The starting design is an antibody Fv that sits against the helices of an HPt domain-containing protein from Cyanophyceae, with its heavy chain making most of the contacts.

Target sequence: MSSNIPINLEYLNQISDGDEEFELELLNLFIEDAKQHLAVAEAAIKTQDFKTLEREAHHIKGSSGNVGAQTMQTVAYALEQQSLKQSLEEVPEKIESLKSYLQEIEVFVANR

Starting design: VH: QVQLQQSGTELKKPGASVKISCKATGYNLTFLAMEWIKQRPGHGLEWIGEIFANLGYSNYNENFKGKATFTANTSSNTVYMQLSSLTSEDSAVYYCARSFFPFYFDYWGQGTLVTVSA VL: DIVMTQSQKFMSTSVGDRVSVTCKASQNVFNELAWYQEKPGQSPKTLIYSATNRASGVPDRFTGSASGTDFTLTITNVQSEDLAEYFCQQRFSLPYTFGGGTKLEIK

Residues are numbered sequentially along each chain, not by an antibody scheme. Heavy-chain Phe31 lies against target Tyr11, while heavy-chain Phe52, Leu55 and Tyr57 cover the patch around target Lys61 and Tyr77. Heavy-chain Phe100 and Phe101 meet target Asn66, and light-chain Phe92 and Leu94 rest on target Arg55 and His58. All structures here are computed, and the binding outcomes are predictions drawn from them, not measurements.

Each design mutates the best one so far, called the parent.

## Design 1

The variant with heavy-chain Leu32Pro, Glu50Leu, Leu55Glu and Asn59Ile is predicted to be a severely compromised binder. Its pose is too uncertain to read new contacts from. In the parent, heavy-chain Glu50 hydrogen-bonds to target His58, which a leucine side chain cannot do, and heavy-chain Leu32 and Leu55 supply nonpolar packing. Any of these losses could matter, and the parent stays.

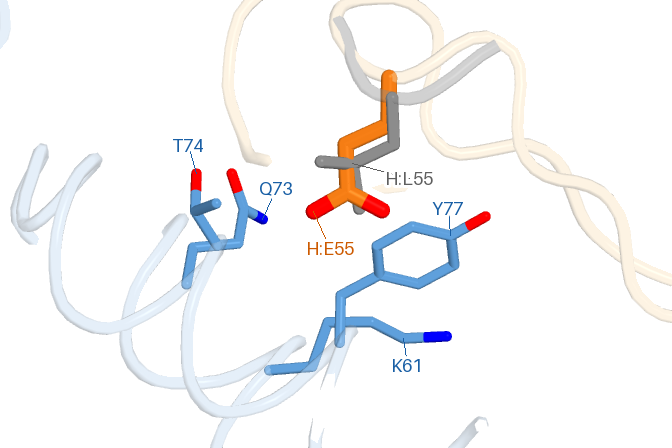
Heavy-chain Leu55Glu, laid onto the parent's pose near target Lys61 and Tyr77, with the old side chain gray, the new one orange and target residues blue. Here and below, any dashes link polar atoms that lie close in one sampled model; some don't hold up in repeat predictions, and the text doesn't count them.

## Design 2

When heavy-chain Leu32Phe and Ser99Tyr are introduced, predicted binding improves. The larger phenylalanine keeps leucine's contact with target Asn66 and also reaches Tyr11, while the new tyrosine only grazes the target. Heavy-chain Phe31 trades a backbone hydrogen bond to target Gln73 for bonds to Asn66. A snugger fit there may explain the gain, and both mutations carry forward.

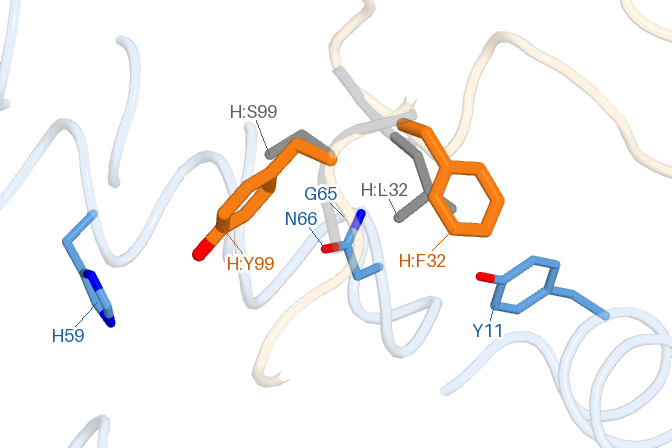
Heavy-chain Leu32Phe and Ser99Tyr with target Tyr11, His59 and Asn66.

## Design 3

The variant with heavy-chain Asn54Gln and light-chain Phe92Glu is expected to bind far less tightly than the parent. Glutamate replaces ring packing against target Arg55 with a salt bridge, but it also lands near the negative target Glu56. The longer glutamine loses the hydrogen bond to target Gln73. Repulsion and lost packing may outweigh the salt bridge, and neither mutation is kept.

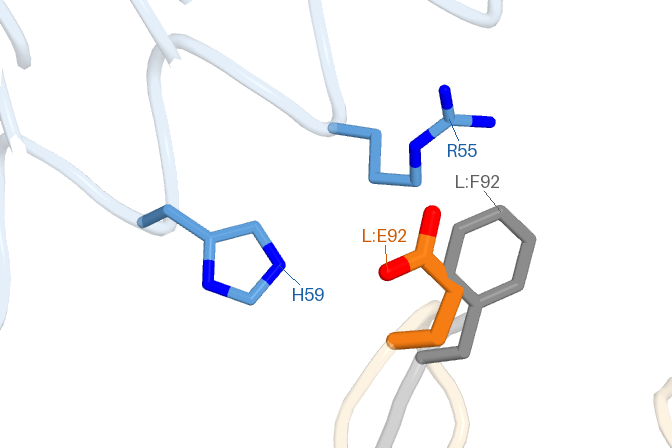
Light-chain Phe92Glu beside target Arg55 and His59.

## Design 4

Carrying heavy-chain Thr30Asn, Phe52Tyr and Tyr57Ser with light-chain Ser93Asp, the binder forms a stronger modelled interaction than the parent. The aspartate makes a salt bridge with target Lys51 and lies against Arg55, a sensible match for this positive patch. The new tyrosine keeps the packing on target Lys61 and Gly62, while serine gives up target Gln81 but retains Tyr77. No single mutation can take the credit, and all four join the parent.

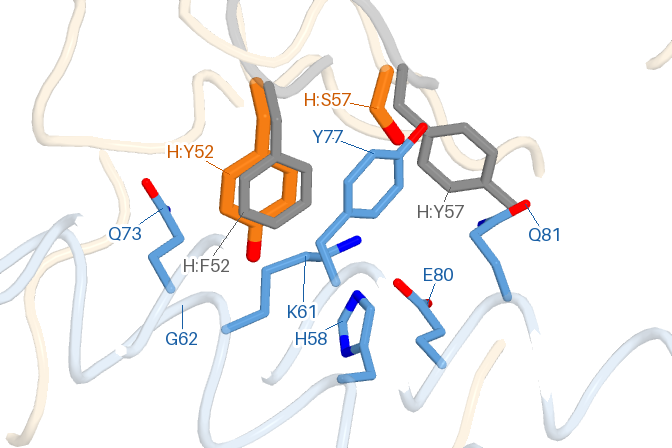
Heavy-chain Phe52Tyr and Tyr57Ser near target Lys61, Gly62, Tyr77 and Gln81.

## Design 5

With heavy-chain Phe31Arg, Leu55Glu and Ser57Asp in place, the binder is predicted to bind much worse. Arginine still touches target Tyr11 but leaves Gly68, and glutamate loses leucine's packing on target Lys61 and Gln73. Aspartate pairs with target Lys61 while approaching the like-charged Glu80. Charged groups seem a poor substitute for nonpolar contact here, so the parent stands.

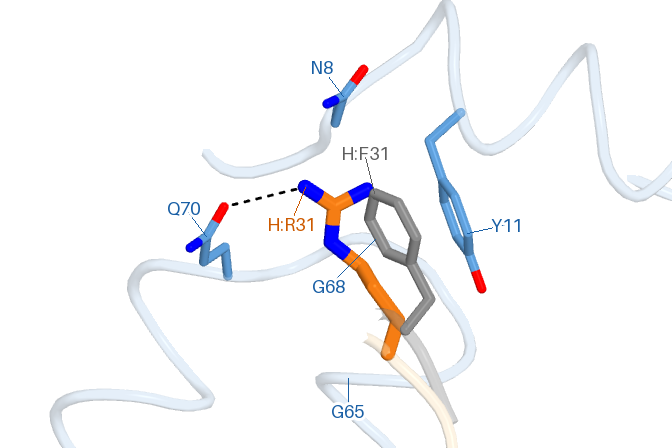
Heavy-chain Phe31Arg among target Tyr11, Gly68 and Gln70.

## Design 6

The variant with heavy-chain Asn54Asp and Tyr99His plus light-chain Asn53Ser behaves, in the prediction, as the parent's equal. Aspartate drops the hydrogen bond to target Gln73, histidine only brushes target Asn66, and serine has no lasting contact. The Gln73 bond therefore looks dispensable, which points toward light-chain Phe92Glu as the trouble in design 3. The parent is unchanged.

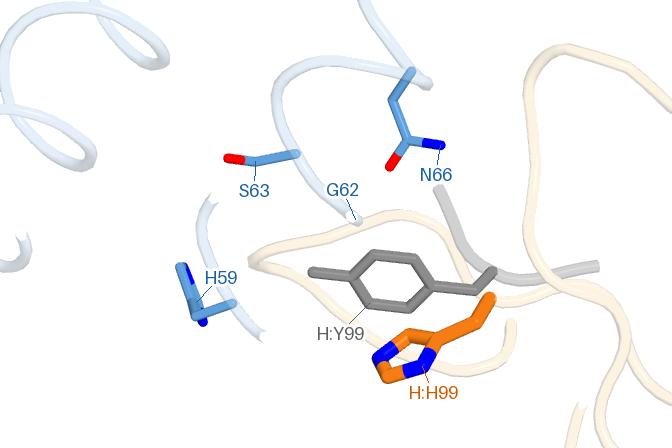
Heavy-chain Tyr99His near target Gly62 and Asn66.

## Design 7

When heavy-chain Ser57Gly and Phe100Thr and light-chain Leu94Ala and Tyr96Gly enter the parent, computed binding declines sharply. Every side chain shrinks. Threonine gives up the ring's contacts with target Ile15 and Leu26, both light-chain positions release target His58, and the heavy-chain glycine hardly reaches target Tyr77. Lost packing is the likely cost, and the design is dropped.

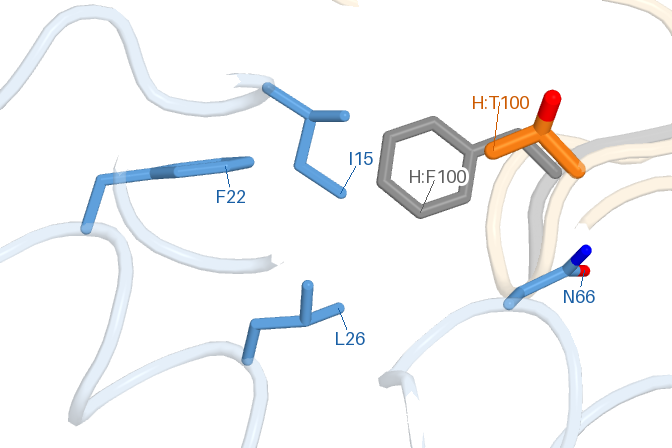
Heavy-chain Phe100Thr facing target Ile15, Phe22, Leu26 and Asn66.

## Design 8

The variant with heavy-chain Phe32Ser and Ser57Trp and light-chain Glu32Asp and Phe92Tyr is predicted to bind about as tightly as the parent. Serine swaps packing on target Asn66 for a hydrogen bond, and tryptophan spans target Tyr77 and Gln81. Tyrosine keeps a ring on target Arg55 and adds a hydrogen bond, while the shorter aspartate withdraws from the like-charged target Asp33. These reasonable-looking contacts bring no net gain, and none is retained.

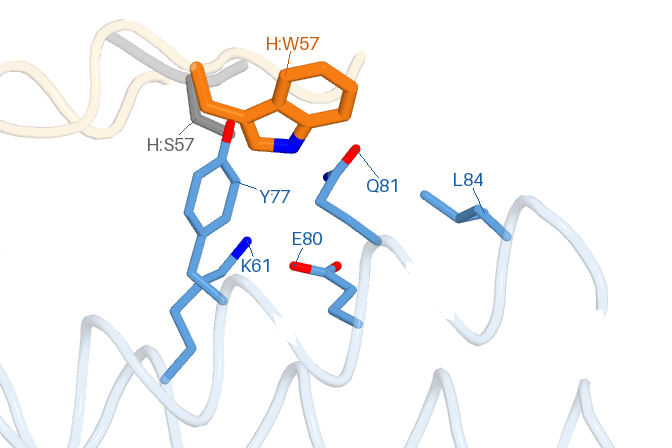
Heavy-chain Ser57Trp beside target Tyr77 and Gln81.

## Design 9

Carrying heavy-chain Ser57Tyr and Tyr99Asn with light-chain Asn53Ser, the binder makes a weaker predicted interaction. The restored tyrosine hydrogen-bonds to target Gln81 again, and the light-chain serine stays out of contact. Asparagine loses the packing on target Gly62 and the backbone bond to Asn66. Histidine loses these too in design 6 without an overall penalty, so the contacts do not fully explain the drop. The parent remains.

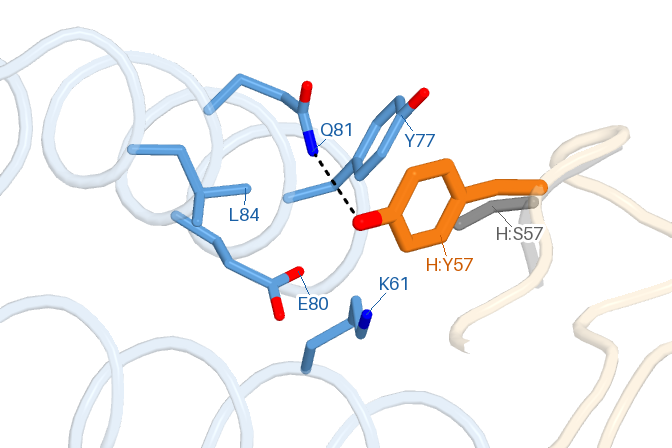
Heavy-chain Ser57Tyr near target Lys61, Tyr77 and Gln81.

## Design 10

With heavy-chain Ser57Ile and Phe103Trp and light-chain Leu94Ser in place, the binder is expected to bind worse. Isoleucine adds contact with target Lys61, and tryptophan extends from target Phe22 to Leu26. However, serine lets go of target His58, and heavy-chain Phe100 and Phe101 lose target Ile15 and Phe30, respectively. The losses may outweigh the additions, and the design is set aside.

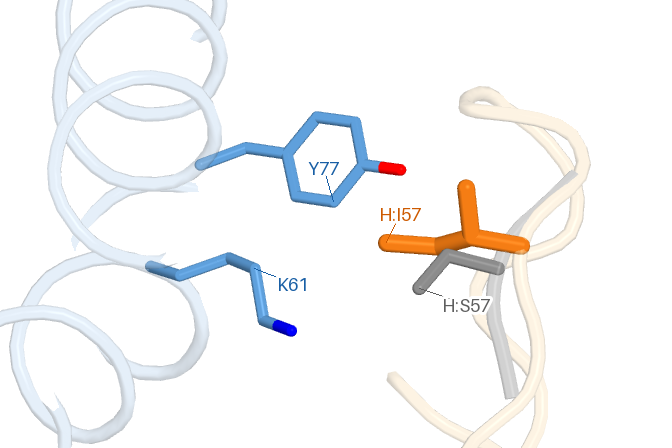
Heavy-chain Ser57Ile with target Lys61 and Tyr77.

## Design 11

The variant with heavy-chain Tyr104Gly and light-chain Phe30Gly and Leu33Phe is modelled as an improved binder. None of these positions holds a lasting target contact before or after, and light-chain Tyr96 even loses its hydrogen bond to target His58. The contacts offer no explanation, though an indirect effect on loop shape is possible. This becomes the parent.

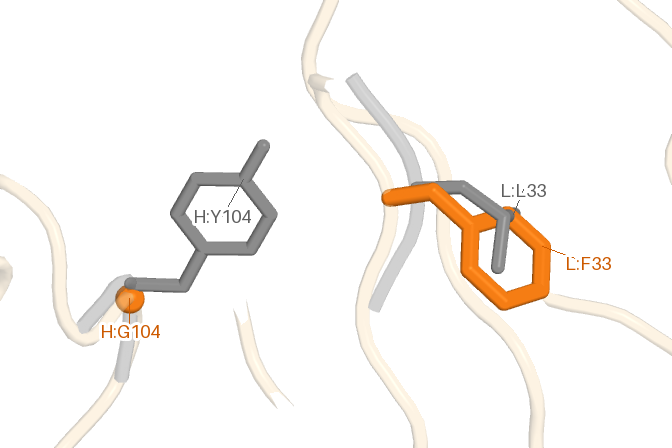
Heavy-chain Tyr104Gly and light-chain Leu33Phe, with no target residue close enough to draw.

## Design 12

When heavy-chain Phe32Asp, Tyr99Phe and Phe103Thr are introduced, predicted binding holds steady. Aspartate hydrogen-bonds to target Tyr11 and Asn66 instead of packing against them, and threonine loses target Phe22. The new phenylalanine preserves the backbone bond to target Asn66, suggesting that tyrosine's hydroxyl is unnecessary. The parent is kept.

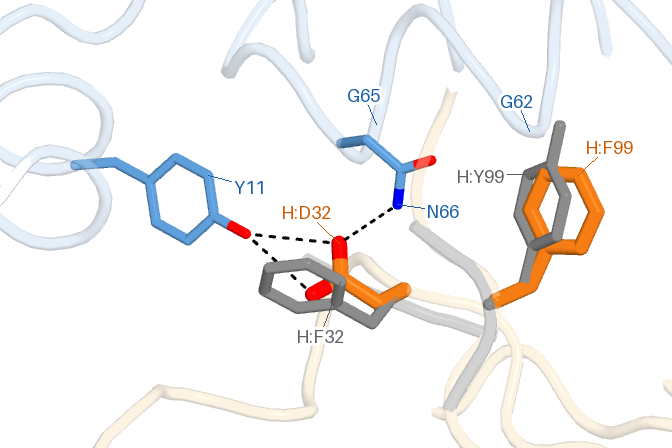
Heavy-chain Phe32Asp and Tyr99Phe around target Tyr11 and Asn66.

## Design 13

The heavy-chain Phe31Asn and Phe101Trp variant is computed to bind about as tightly as the parent. Asparagine gives up packing on target Gly68 and Gln70, but keeps the Tyr11 contact and the backbone bonds to Asn66, and adds a bond to the backbone of target Gly65. Tryptophan covers the same target residues as the old ring: Leu29, Phe30, Asp33 and Ser63. Both seem workable substitutes, though neither carries forward.

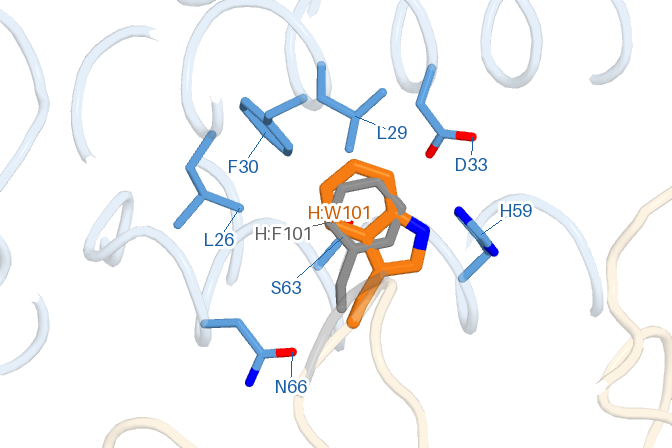
Heavy-chain Phe101Trp against target Leu29, Phe30, Asp33 and Ser63.

## Design 14

Carrying heavy-chain Tyr99Gly, Phe100Thr and Phe101Asn with light-chain Phe92Ser, the binder forms a weaker modelled interaction. The heavy-chain loop loses its packing on target Ile15, Leu26, Leu29 and Phe30, and serine only skims target Arg55. Asparagine finds a hydrogen bond to the backbone of target His59, but this apparently cannot replace so much hydrophobic contact. The parent stays.

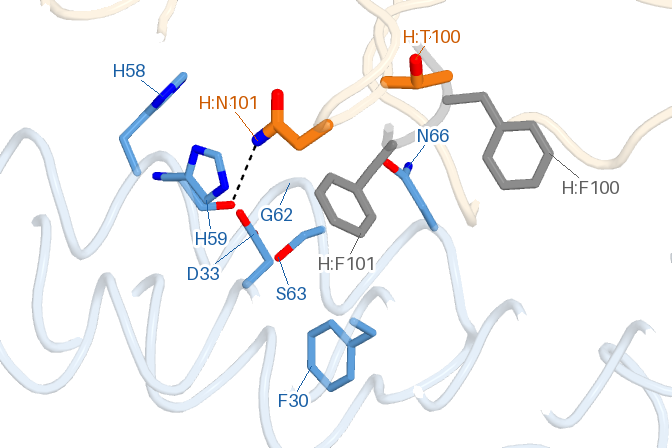
Heavy-chain Phe101Asn and Phe100Thr near target Phe30, His59, Ser63 and Asn66.

## Design 15

With heavy-chain Tyr52His and light-chain Leu94Ile in place, predicted binding is much the same. Histidine keeps target Lys61 but loses Gly62, and isoleucine touches target His58 more lightly. New hydrogen bonds from heavy-chain Ser57 to target Lys61 and from heavy-chain Asn59 to target Glu80 may compensate. Neither mutation is adopted.

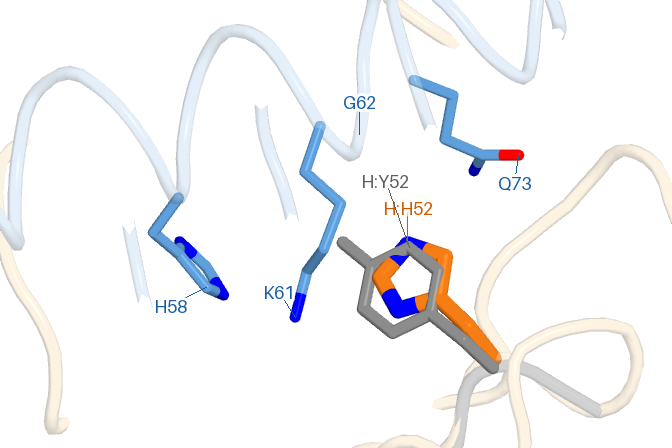
Heavy-chain Tyr52His beside target His58, Lys61 and Gly62.

## What this target wants

The best overall is design 11, which includes the mutations of designs 2 and 4 and is predicted to bind far better than the start, with a confidently modelled interface.

Final design: VH: QVQLQQSGTELKKPGASVKISCKATGYNLNFFAMEWIKQRPGHGLEWIGEIYANLGSSNYNENFKGKATFTANTSSNTVYMQLSSLTSEDSAVYYCARYFFPFGFDYWGQGTLVTVSA VL: DIVMTQSQKFMSTSVGDRVSVTCKASQNVGNEFAWYQEKPGQSPKTLIYSATNRASGVPDRFTGSASGTDFTLTITNVQSEDLAEYFCQQRFDLPYTFGGGTKLEIK

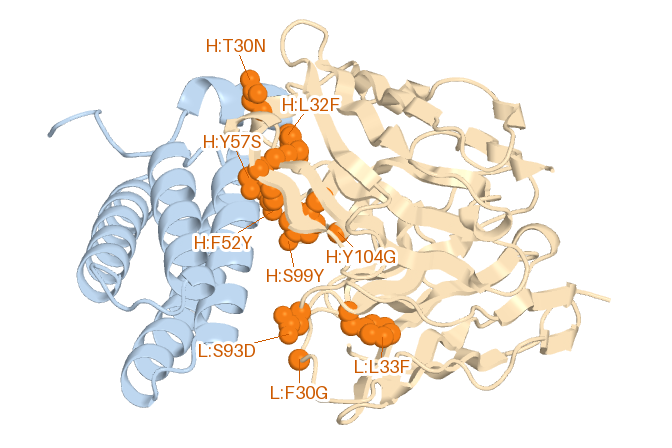
The whole final complex, with the target pale blue, the binder pale orange and side chains that differ from the start as orange spheres.

Because the mutations come in groups, lessons about single positions are inferences. The predictions favor aromatic side chains at heavy-chain 100 and 101, covering target Ile15, Leu26, Leu29 and Phe30, and a ring at heavy-chain 99, whether tyrosine, phenylalanine or histidine. Heavy-chain 31 and 32 engage target Tyr11 and Asn66 and accept either phenylalanine or a small hydrogen-bonding residue. Near target Lys61 and Tyr77, the favored pairing is a ring at heavy-chain 52 with leucine at 55, while extra bulk at 57 shows no clear benefit.

On the light chain, the predictions favor an aromatic at 92 against target Arg55, aspartate at 93 beside the same positive patch, and leucine or isoleucine at 94 by target His58. They disfavor shrinking heavy-chain Phe100 or light-chain Leu94, replacing heavy-chain Leu55 with glutamate, and adding salt bridges that leave an acidic side chain next to target Glu56 or Glu80.